Our target was a bacterial stress-response A/B barrel domain-containing protein. The site lay mainly on two helical stretches and their adjoining loops, where hydrophobic side chains mixed with glutamates and lysines.

The target sequence was: MTKHYGMFQFKEGVTEEEITLCFVTMKAMVGKIPGLLNMEYGPYDSTEGLNDGYTHGFIMDFESPEAREAYLPHPIHEEVKALVVPKLERVVVFDFNI

We started from this nanobody: EVQLVESGGGLVQPGGSLTLSCAASGFTVSKYLMAWYRQAPGKKRELVAGITPIGLLAYMDSVKGRFTISRDNAKNSVYLQMNSLRAEDTAVYYCARGSLSWDDPDGQDHWGQGTLVTVSS

Predicted complex (target, then binder):
Amino acid sequence: MTKHYGMFQFKEGVTEEEITLCFVTMKAMVGKIPGLLNMEYGPYDSTEGLNDGYTHGFIMDFESPEAREAYLPHPIHEEVKALVVPKLERVVVFDFNI
Amino acid sequence: EVQLVESGGGLVQPGGSLTLSCAASGFTVSKYLMAWYRQAPGKKRELVAGITPIGLLAYMDSVKGRFTISRDNAKNSVYLQMNSLRAEDTAVYYCARGSLSWDDPDGQDHWGQGTLVTVSS
């Protein structure tokens, strides 16, 4: 199983409604892209403060590294990326196998 | 110029159904991320469902399996079919055009006036 883990910092002025629409649209890819098994997301909520200014995180489960590689150019992923990325100030992604 | 007109709200008993319509003018609905939101008295406006240009359907967990978003390109309209209605679905429902980008001149957020749905025995 491959974990596709990321964190977002949204641009100033992006509303809560827009943020929710971004993540719910991303989660809708589950079951539509082969090998994308699950996605969870949420806002940073720790008092530890080690988030480096990132405000939200997500984690996706892929059945294999090959499924993750096929996801990257998938037309559904490209559409969702075009809707979400313009709202981001920064993003970091960290992929790993289990 | 850009206009969104919601209709189809009303009073319905628990377990009932309603179809909401959103007639759009001034733009082509199939080129935008279109969404339904709702706002109950004293609560934040919340997302209900969305449809992307390619036809990806997105739903909040609270309505998944009960509500269906759809689009009729010939009528330039978006619909929300609401089944198995509950008291907690009582709200004003808004059709919205989501921006393609926050800096896109054609992607400016637009909201309709809303249509009231009341679920009550």
């Amino acid at each position: 199983m491959t974990k596709h883990y990321g964190m977002f910092q949204f641009k100033e002025g992006v509303t809560e409604e827009e943020i929710t629409l971004c993540f719910v649209t991303m989660k809708a890819m589950v079951g539509k892209i082969p090998g994308l098994l699950n996605m969870e997301y949420g806002p940073y909520d720790s008092t530890e403060g080690l988030n480096d200014g990132y405000t939200h995180g997500f984690i996706m489960d892929f059945e294999s590294p090959e499924a993750r590689e096929a996801y990257l150019p998938h037309p559904i992923h490209e559409e969702v990326k075009a809707l979400v990325v313009p709202k981001l100030e920064r993003v970091v992604v960290f992929d790993f196998n289990i | 110029e850009v206009q969104l007109v919601e209709s189809g709200g009303g009073l319905v008993q628990p377990g009932g159904s309603l179809t909401l319509s959103c007639a759009a003018s001034g733009f082509t609905v199939s080129k935008y991320l279109m969404a339904w939101y709702r706002q109950a008295p004293g609560k934040k406006r919340e997302l209900v469902a969305g449809i992307t240009p390619i036809g990806l359907l997105a739903y909040m967990d609270s309505v998944k399996g009960r509500f269906t978003i759809s689009r009729d390109n010939a009528k330039n309209s978006v619909y929300l079919q609401m089944n198995s209605l509950r008291a907690e679905d009582t709200a004003v429902y808004y059709c919205a055009r989501g921006s393609l980008s926050w800096d896109d001149p054609d992607g400016q957020d637009h909201w309709g006036q809303g249509t009231l749905v009341t679920v009550s025995s």

Every structure and every effect on binding here was computed, and none was measured. Numbering is sequential along each chain and follows no antibody scheme.

In the starting model, the nanobody's framework residues Y37, L47 and M60 lay along target E17, T20, L21 and V24. CDR1 touched target L21 and L83, CDR2 spanned V24, A28, I76 and E79, and CDR3 reached E18, L83, P86 and K87. Each variant was made from the best design so far, which I will call the reference, and compared with it. All swaps were in the binder.

## Variant 1: T52Y, A58Y, W102D

With T52Y and A58Y in CDR2 and W102D in CDR3, the nanobody was predicted to bind far worse. T52 had hydrogen-bonded to target E79 and touched L83, while A58 had rested on target V24 and W102 on P86. The variant could not be placed reliably. Two tyrosines may have crowded the helices, but the loss of the tryptophan could also have mattered.

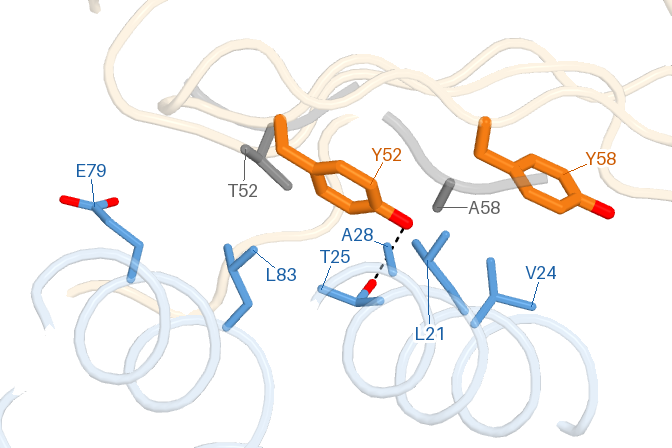
T52Y and A58Y are shown near target V24, E79 and L83, with old side chains gray, new ones orange and target residues blue. Only one of the repeated predictions is pictured each time, with dashes for its possible hydrogen bonds; the description keeps to bonds found in a majority of the models.

## Variant 2: A58M, S99W

Pairing A58M with S99W made predicted binding much worse. Both replaced small residues: the alanine against target V24, and a CDR3 serine that had hydrogen-bonded to target E18 and K87. No dependable complex emerged, so excess bulk was only a plausible explanation.

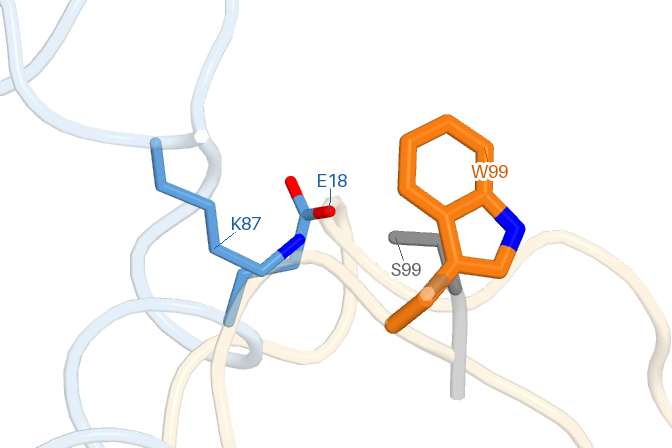
S99W is laid onto the reference pose beside target E18 and K87.

## Variant 3: L56F, W102Q

The variant carrying L56F and W102Q was also predicted to bind far worse. In CDR2, L56 had sat against target A28 and I76, and W102 had covered target P86. A rigid ring may have fitted less well than leucine, or glutamine may have offered too little nonpolar surface. The pose was too uncertain to tell.

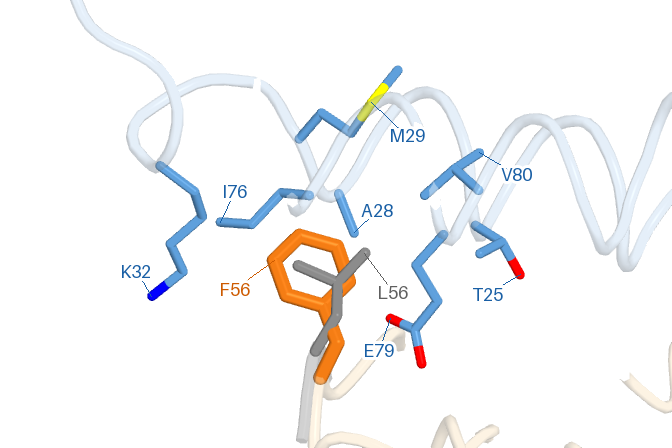
L56F appears among target A28, M29, K32 and I76.

## Variant 4: L33F, L56Y, L57I

Next came L33F, L56Y and L57I, together predicted to bind much worse. L33 in CDR1 had contacted target L21 and L83, and L57 had only grazed target A28. Aromatic rings at binder positions 33 and 56 may have been too large, though there was no trustworthy pose to check.

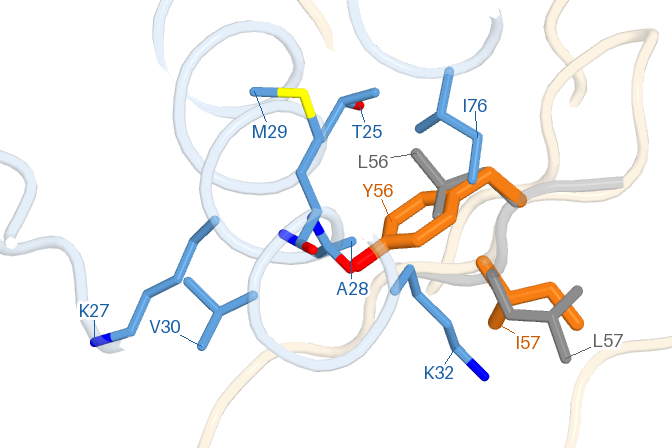
L56Y and L57I are overlaid on the reference pose near target A28, K32 and I76.

## Variant 5: G98Y, D104P

Two CDR3 swaps, G98Y and D104P, gave a design predicted to bind better, and it became the reference. G98 had made no lasting contact, whereas the tyrosine lay against target L21. Position 104 had no stable contact before or after. In CDR2, T52 and P53 settled against target E79, and T52 left target L83.

Covering a leucine with an aromatic ring was the more visible explanation. Proline could also have helped by stiffening the loop, however, and neither swap was tested alone.

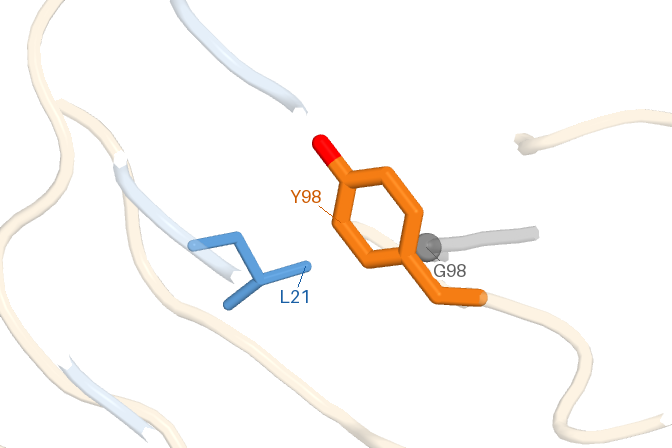
G98Y is shown with target L21.

## Variant 6: L33V

On its own, L33V was predicted to bind better and was carried forward. Valine kept the leucine's contacts with target L21 and L83. Elsewhere, binder Y37 gained a hydrogen bond to the backbone of target E17, and binder S101 and W102 reached target A82 and E78, respectively. My inference is that the shorter side chain let the surrounding surfaces settle together.

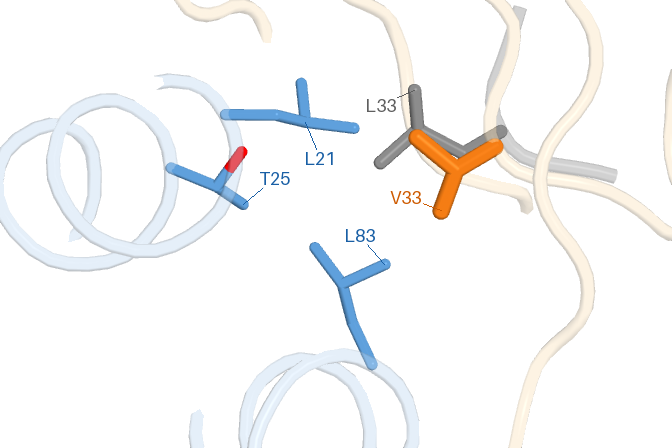
L33V is shown beside target L21, T25 and L83.

## Variant 7: P53L, Y59E, D109G

Predicted binding was far worse with P53L, Y59E and D109G. Position 53 traded packing against target E79 for a hydrogen bond from its backbone, and position 59 still only brushed target V24. Glycine removed a negative charge near target E18, which would ordinarily be welcome. Yet the pose shifted, separating binder V33 from target L21 and binder Y37 from target E17. No single swap could be blamed.

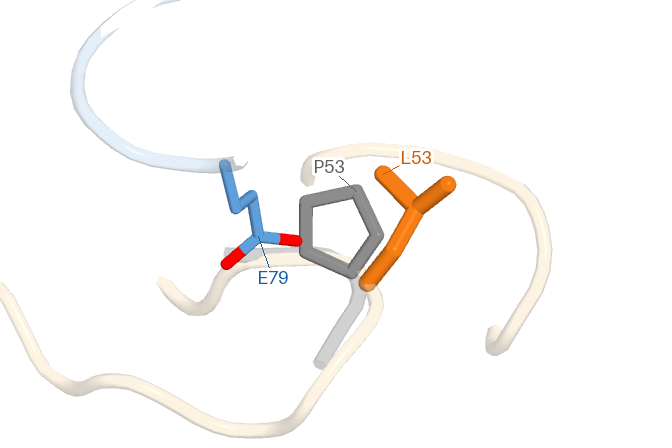
P53L appears next to target E79.

## Variant 8: L56S

The single swap L56S was predicted to bind much worse. In the reference, this leucine touched target A28, M29, K32 and I76, bridging both helical stretches. With serine, no convincing pose remained. A small polar side chain probably could not cover that largely nonpolar patch.

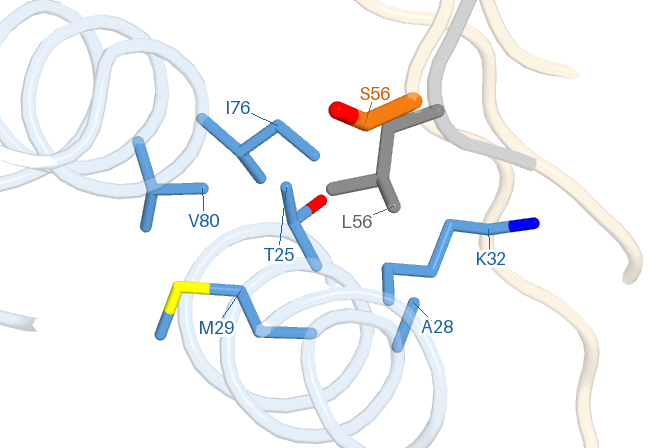
L56S is shown among target A28, M29, K32 and I76.

## Variant 9: P53H

P53H alone also left the nanobody predicted to bind far worse. The proline's packing against target E79 gave way to a hydrogen bond from the histidine's backbone. Binder V33, I54 and L56 lost contact with target L21, P75 and M29, respectively. Proline restricts the backbone, so it may have held CDR2 in a shape worth more than the added bond.

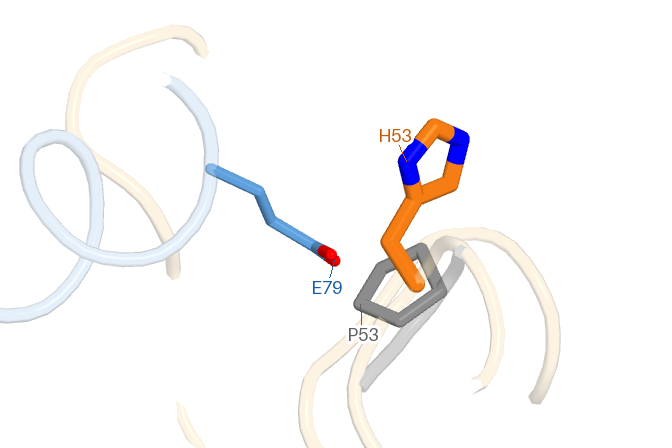
P53H is drawn with target E79.

## Variant 10: A58L, L100T, S101G

Combining A58L, L100T and S101G led to much worse predicted binding. Position 58 moved its contact from target V24 to T25. L100 had rested on target A82 and L83, while S101 had touched target A82 and P86 and shared a backbone-to-backbone hydrogen bond with A82. Neither replacement held a contact. Binder D103 gained a salt bridge to target K87, apparently too little compensation.

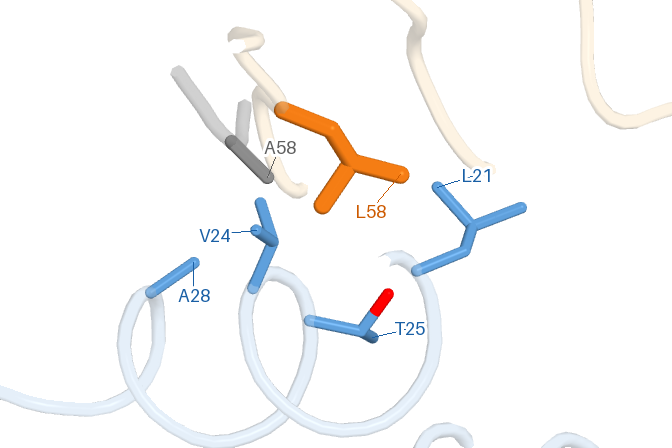
A58L appears near target V24 and T25.

## Variant 11: I54M

With I54M, the design was predicted to bind about as well as before, so the reference stayed. Like isoleucine, methionine lay against target P75, I76 and E79, and its backbone hydrogen-bonded to E79. Either hydrophobic shape seemed to serve.

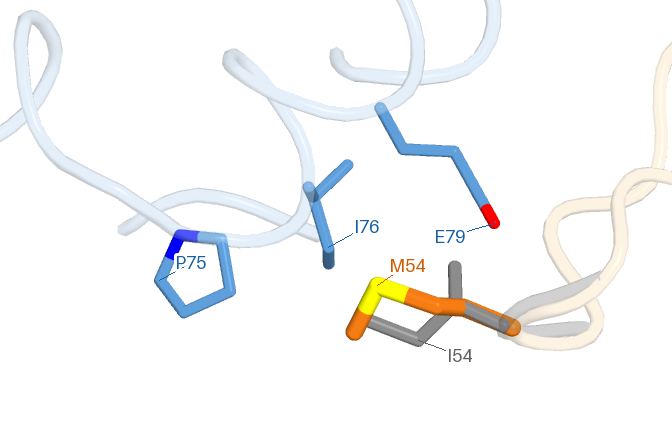
I54M is shown against target P75, I76 and E79.

## Variant 12: I54M, Q108H, D109N

When I54M came with Q108H and D109N, the result was predicted to bind better, and all three swaps entered the reference. Q108 had lacked a stable contact, but histidine hydrogen-bonded to target E18. D109 had put a negative charge near that same glutamate, whereas neutral asparagine bonded to it through its backbone. M54 kept target P75 and E79 but lost I76.

Binder A35 now touched target L21, and binder Y98 both leaned on target L83 and bonded to its backbone, although binder V33, P53 and L56 gave up some packing. Since I54M alone had changed little, the CDR3 pair probably drove the gain by replacing repulsion with hydrogen bonding.

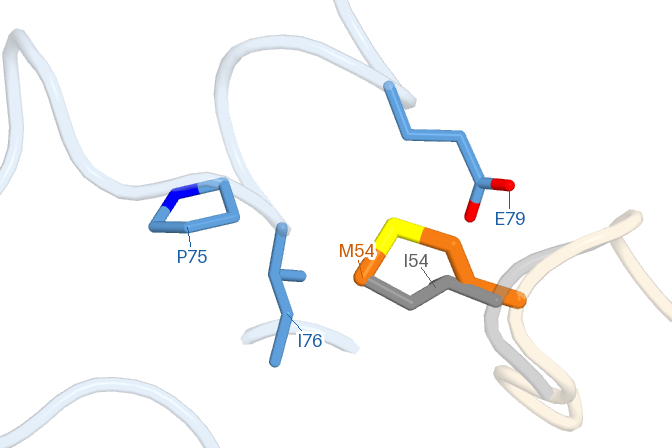
I54M is shown in this variant with target P75, I76 and E79.

## Variant 13: T52R, A58N, N109R

The trio T52R, A58N and N109R was predicted to bind far worse. It altered residues that had engaged target E79, V24 and E18, and left no reliable pose. Arginines near glutamates might sound attractive, but a salt bridge needs suitable geometry, and these long side chains may not have fitted.

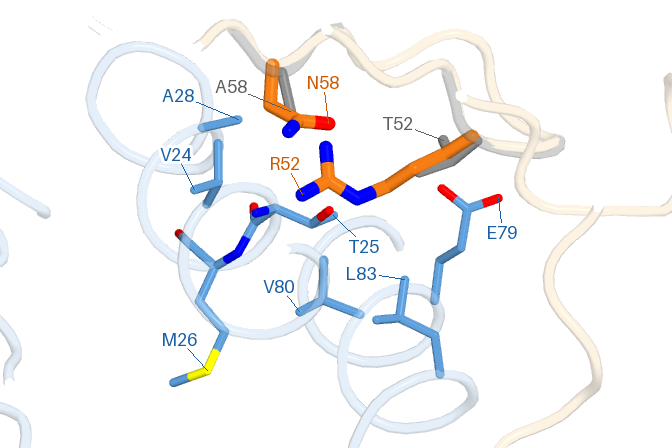
T52R and A58N are laid onto the reference pose near target V24, T25 and E79.

## Variant 14: T52M, P53N, A58L

Three CDR2 swaps, T52M, P53N and A58L, made modelled binding much worse. Methionine touched target T25, E79 and V80 but lacked the threonine's hydrogen bond to E79. The backbone of N53 bonded to that glutamate, and L58 met target T25 instead of V24. Meanwhile binder V33 lost target L83, and binder A35 lost target L21. The extra bulk may have bought local contacts at the expense of the central ones.

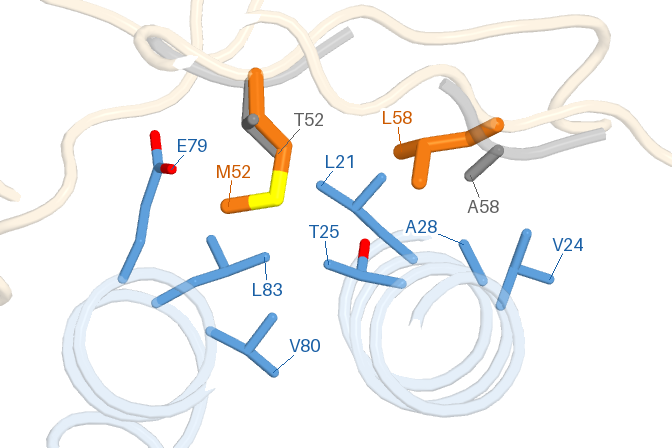
T52M and A58L appear among target V24, T25, E79 and V80.

## Variant 15: A58I, S99E

A58I with S99E was predicted to bind worse, though the drop was less severe. Isoleucine kept target V24 and added T25, but binder V33 and A35 again came away from target L83 and L21. E99 retained the bond from its backbone to target K87 without gaining a salt bridge. Bulk at position 58 was again a suspect, although the new charge could have contributed.

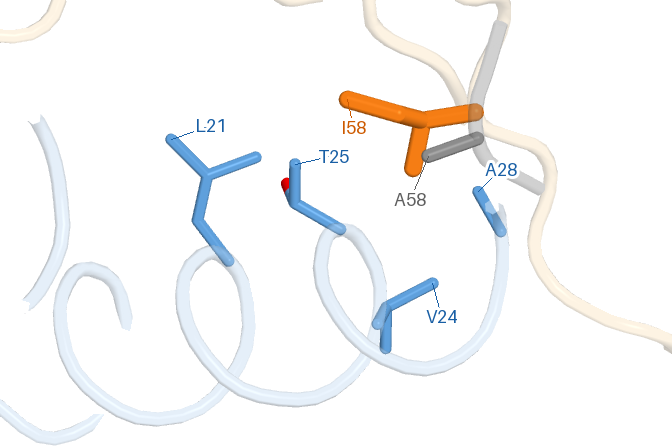
A58I is shown beside target L21, V24 and T25.

## Variant 16: L56W, G107P

With L56W and G107P, predicted binding became far worse. Tryptophan touched target K32 and I76 in place of A28. The backbone of G107 had hydrogen-bonded to target K87, whereas proline made no lasting contact. The salt bridge from binder R45 to target E17 also disappeared. Either the large ring or a constrained CDR3 could have disturbed the fit.

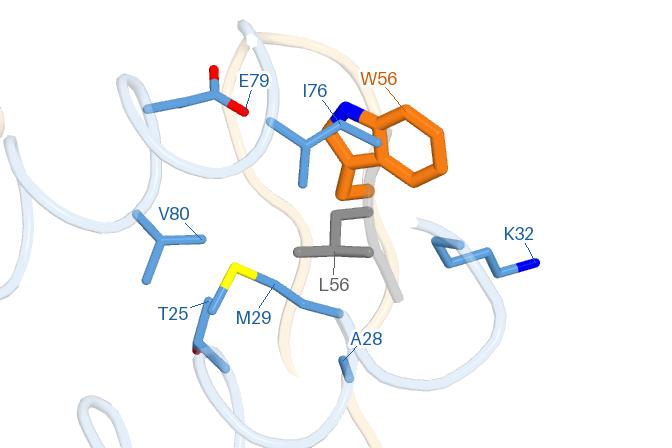
L56W appears among target A28, K32 and I76.

## The best design and its lessons

Variant 12 was the best overall, and it was predicted to bind far better than the start. It carried L33V, I54M, G98Y, D104P, Q108H and D109N.

Its sequence was: EVQLVESGGGLVQPGGSLTLSCAASGFTVSKYVMAWYRQAPGKKRELVAGITPMGLLAYMDSVKGRFTISRDNAKNSVYLQMNSLRAEDTAVYYCARYSLSWDPPDGHNHWGQGTLVTVSS

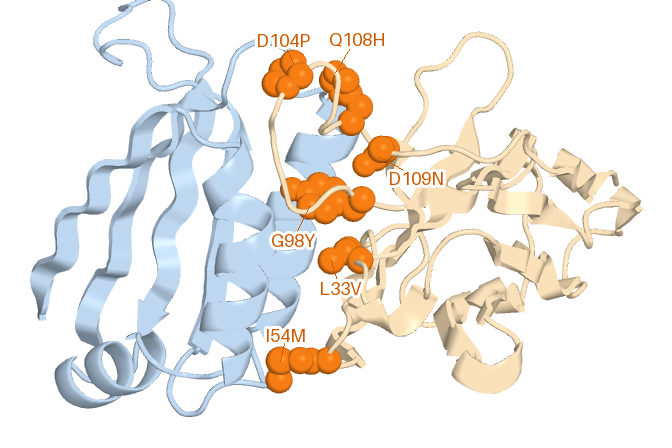
The whole final complex shows the target in pale blue, the binder in pale orange and side chains changed from the start as orange spheres.

So what did this target want? The predictions favored close hydrophobic cover of target L21 and L83, supplied by a compact valine at binder position 33 and a tyrosine at 98, along with A35, L47 and L100. In CDR2, they favored a small hydrogen-bonding threonine at 52 facing target E79, proline at 53, isoleucine or methionine at 54, leucine at 56 and alanine at 58.

Around that center, they favored uncharged hydrogen-bonding partners for target E18 at binder positions 108 and 109, and a CDR3 backbone able to reach target K87 from S99 and G107. Binder K44 and R45 formed salt bridges with target E16 and E17, though neither was varied.

The clearest things to avoid were serine at 56 and histidine at 53, each tested alone. Larger residues at 52 and 58, aromatics at 56, polar replacements for W102 and a negative charge beside target E18 also looked unfavorable in the predictions, but that evidence came only from combined swaps.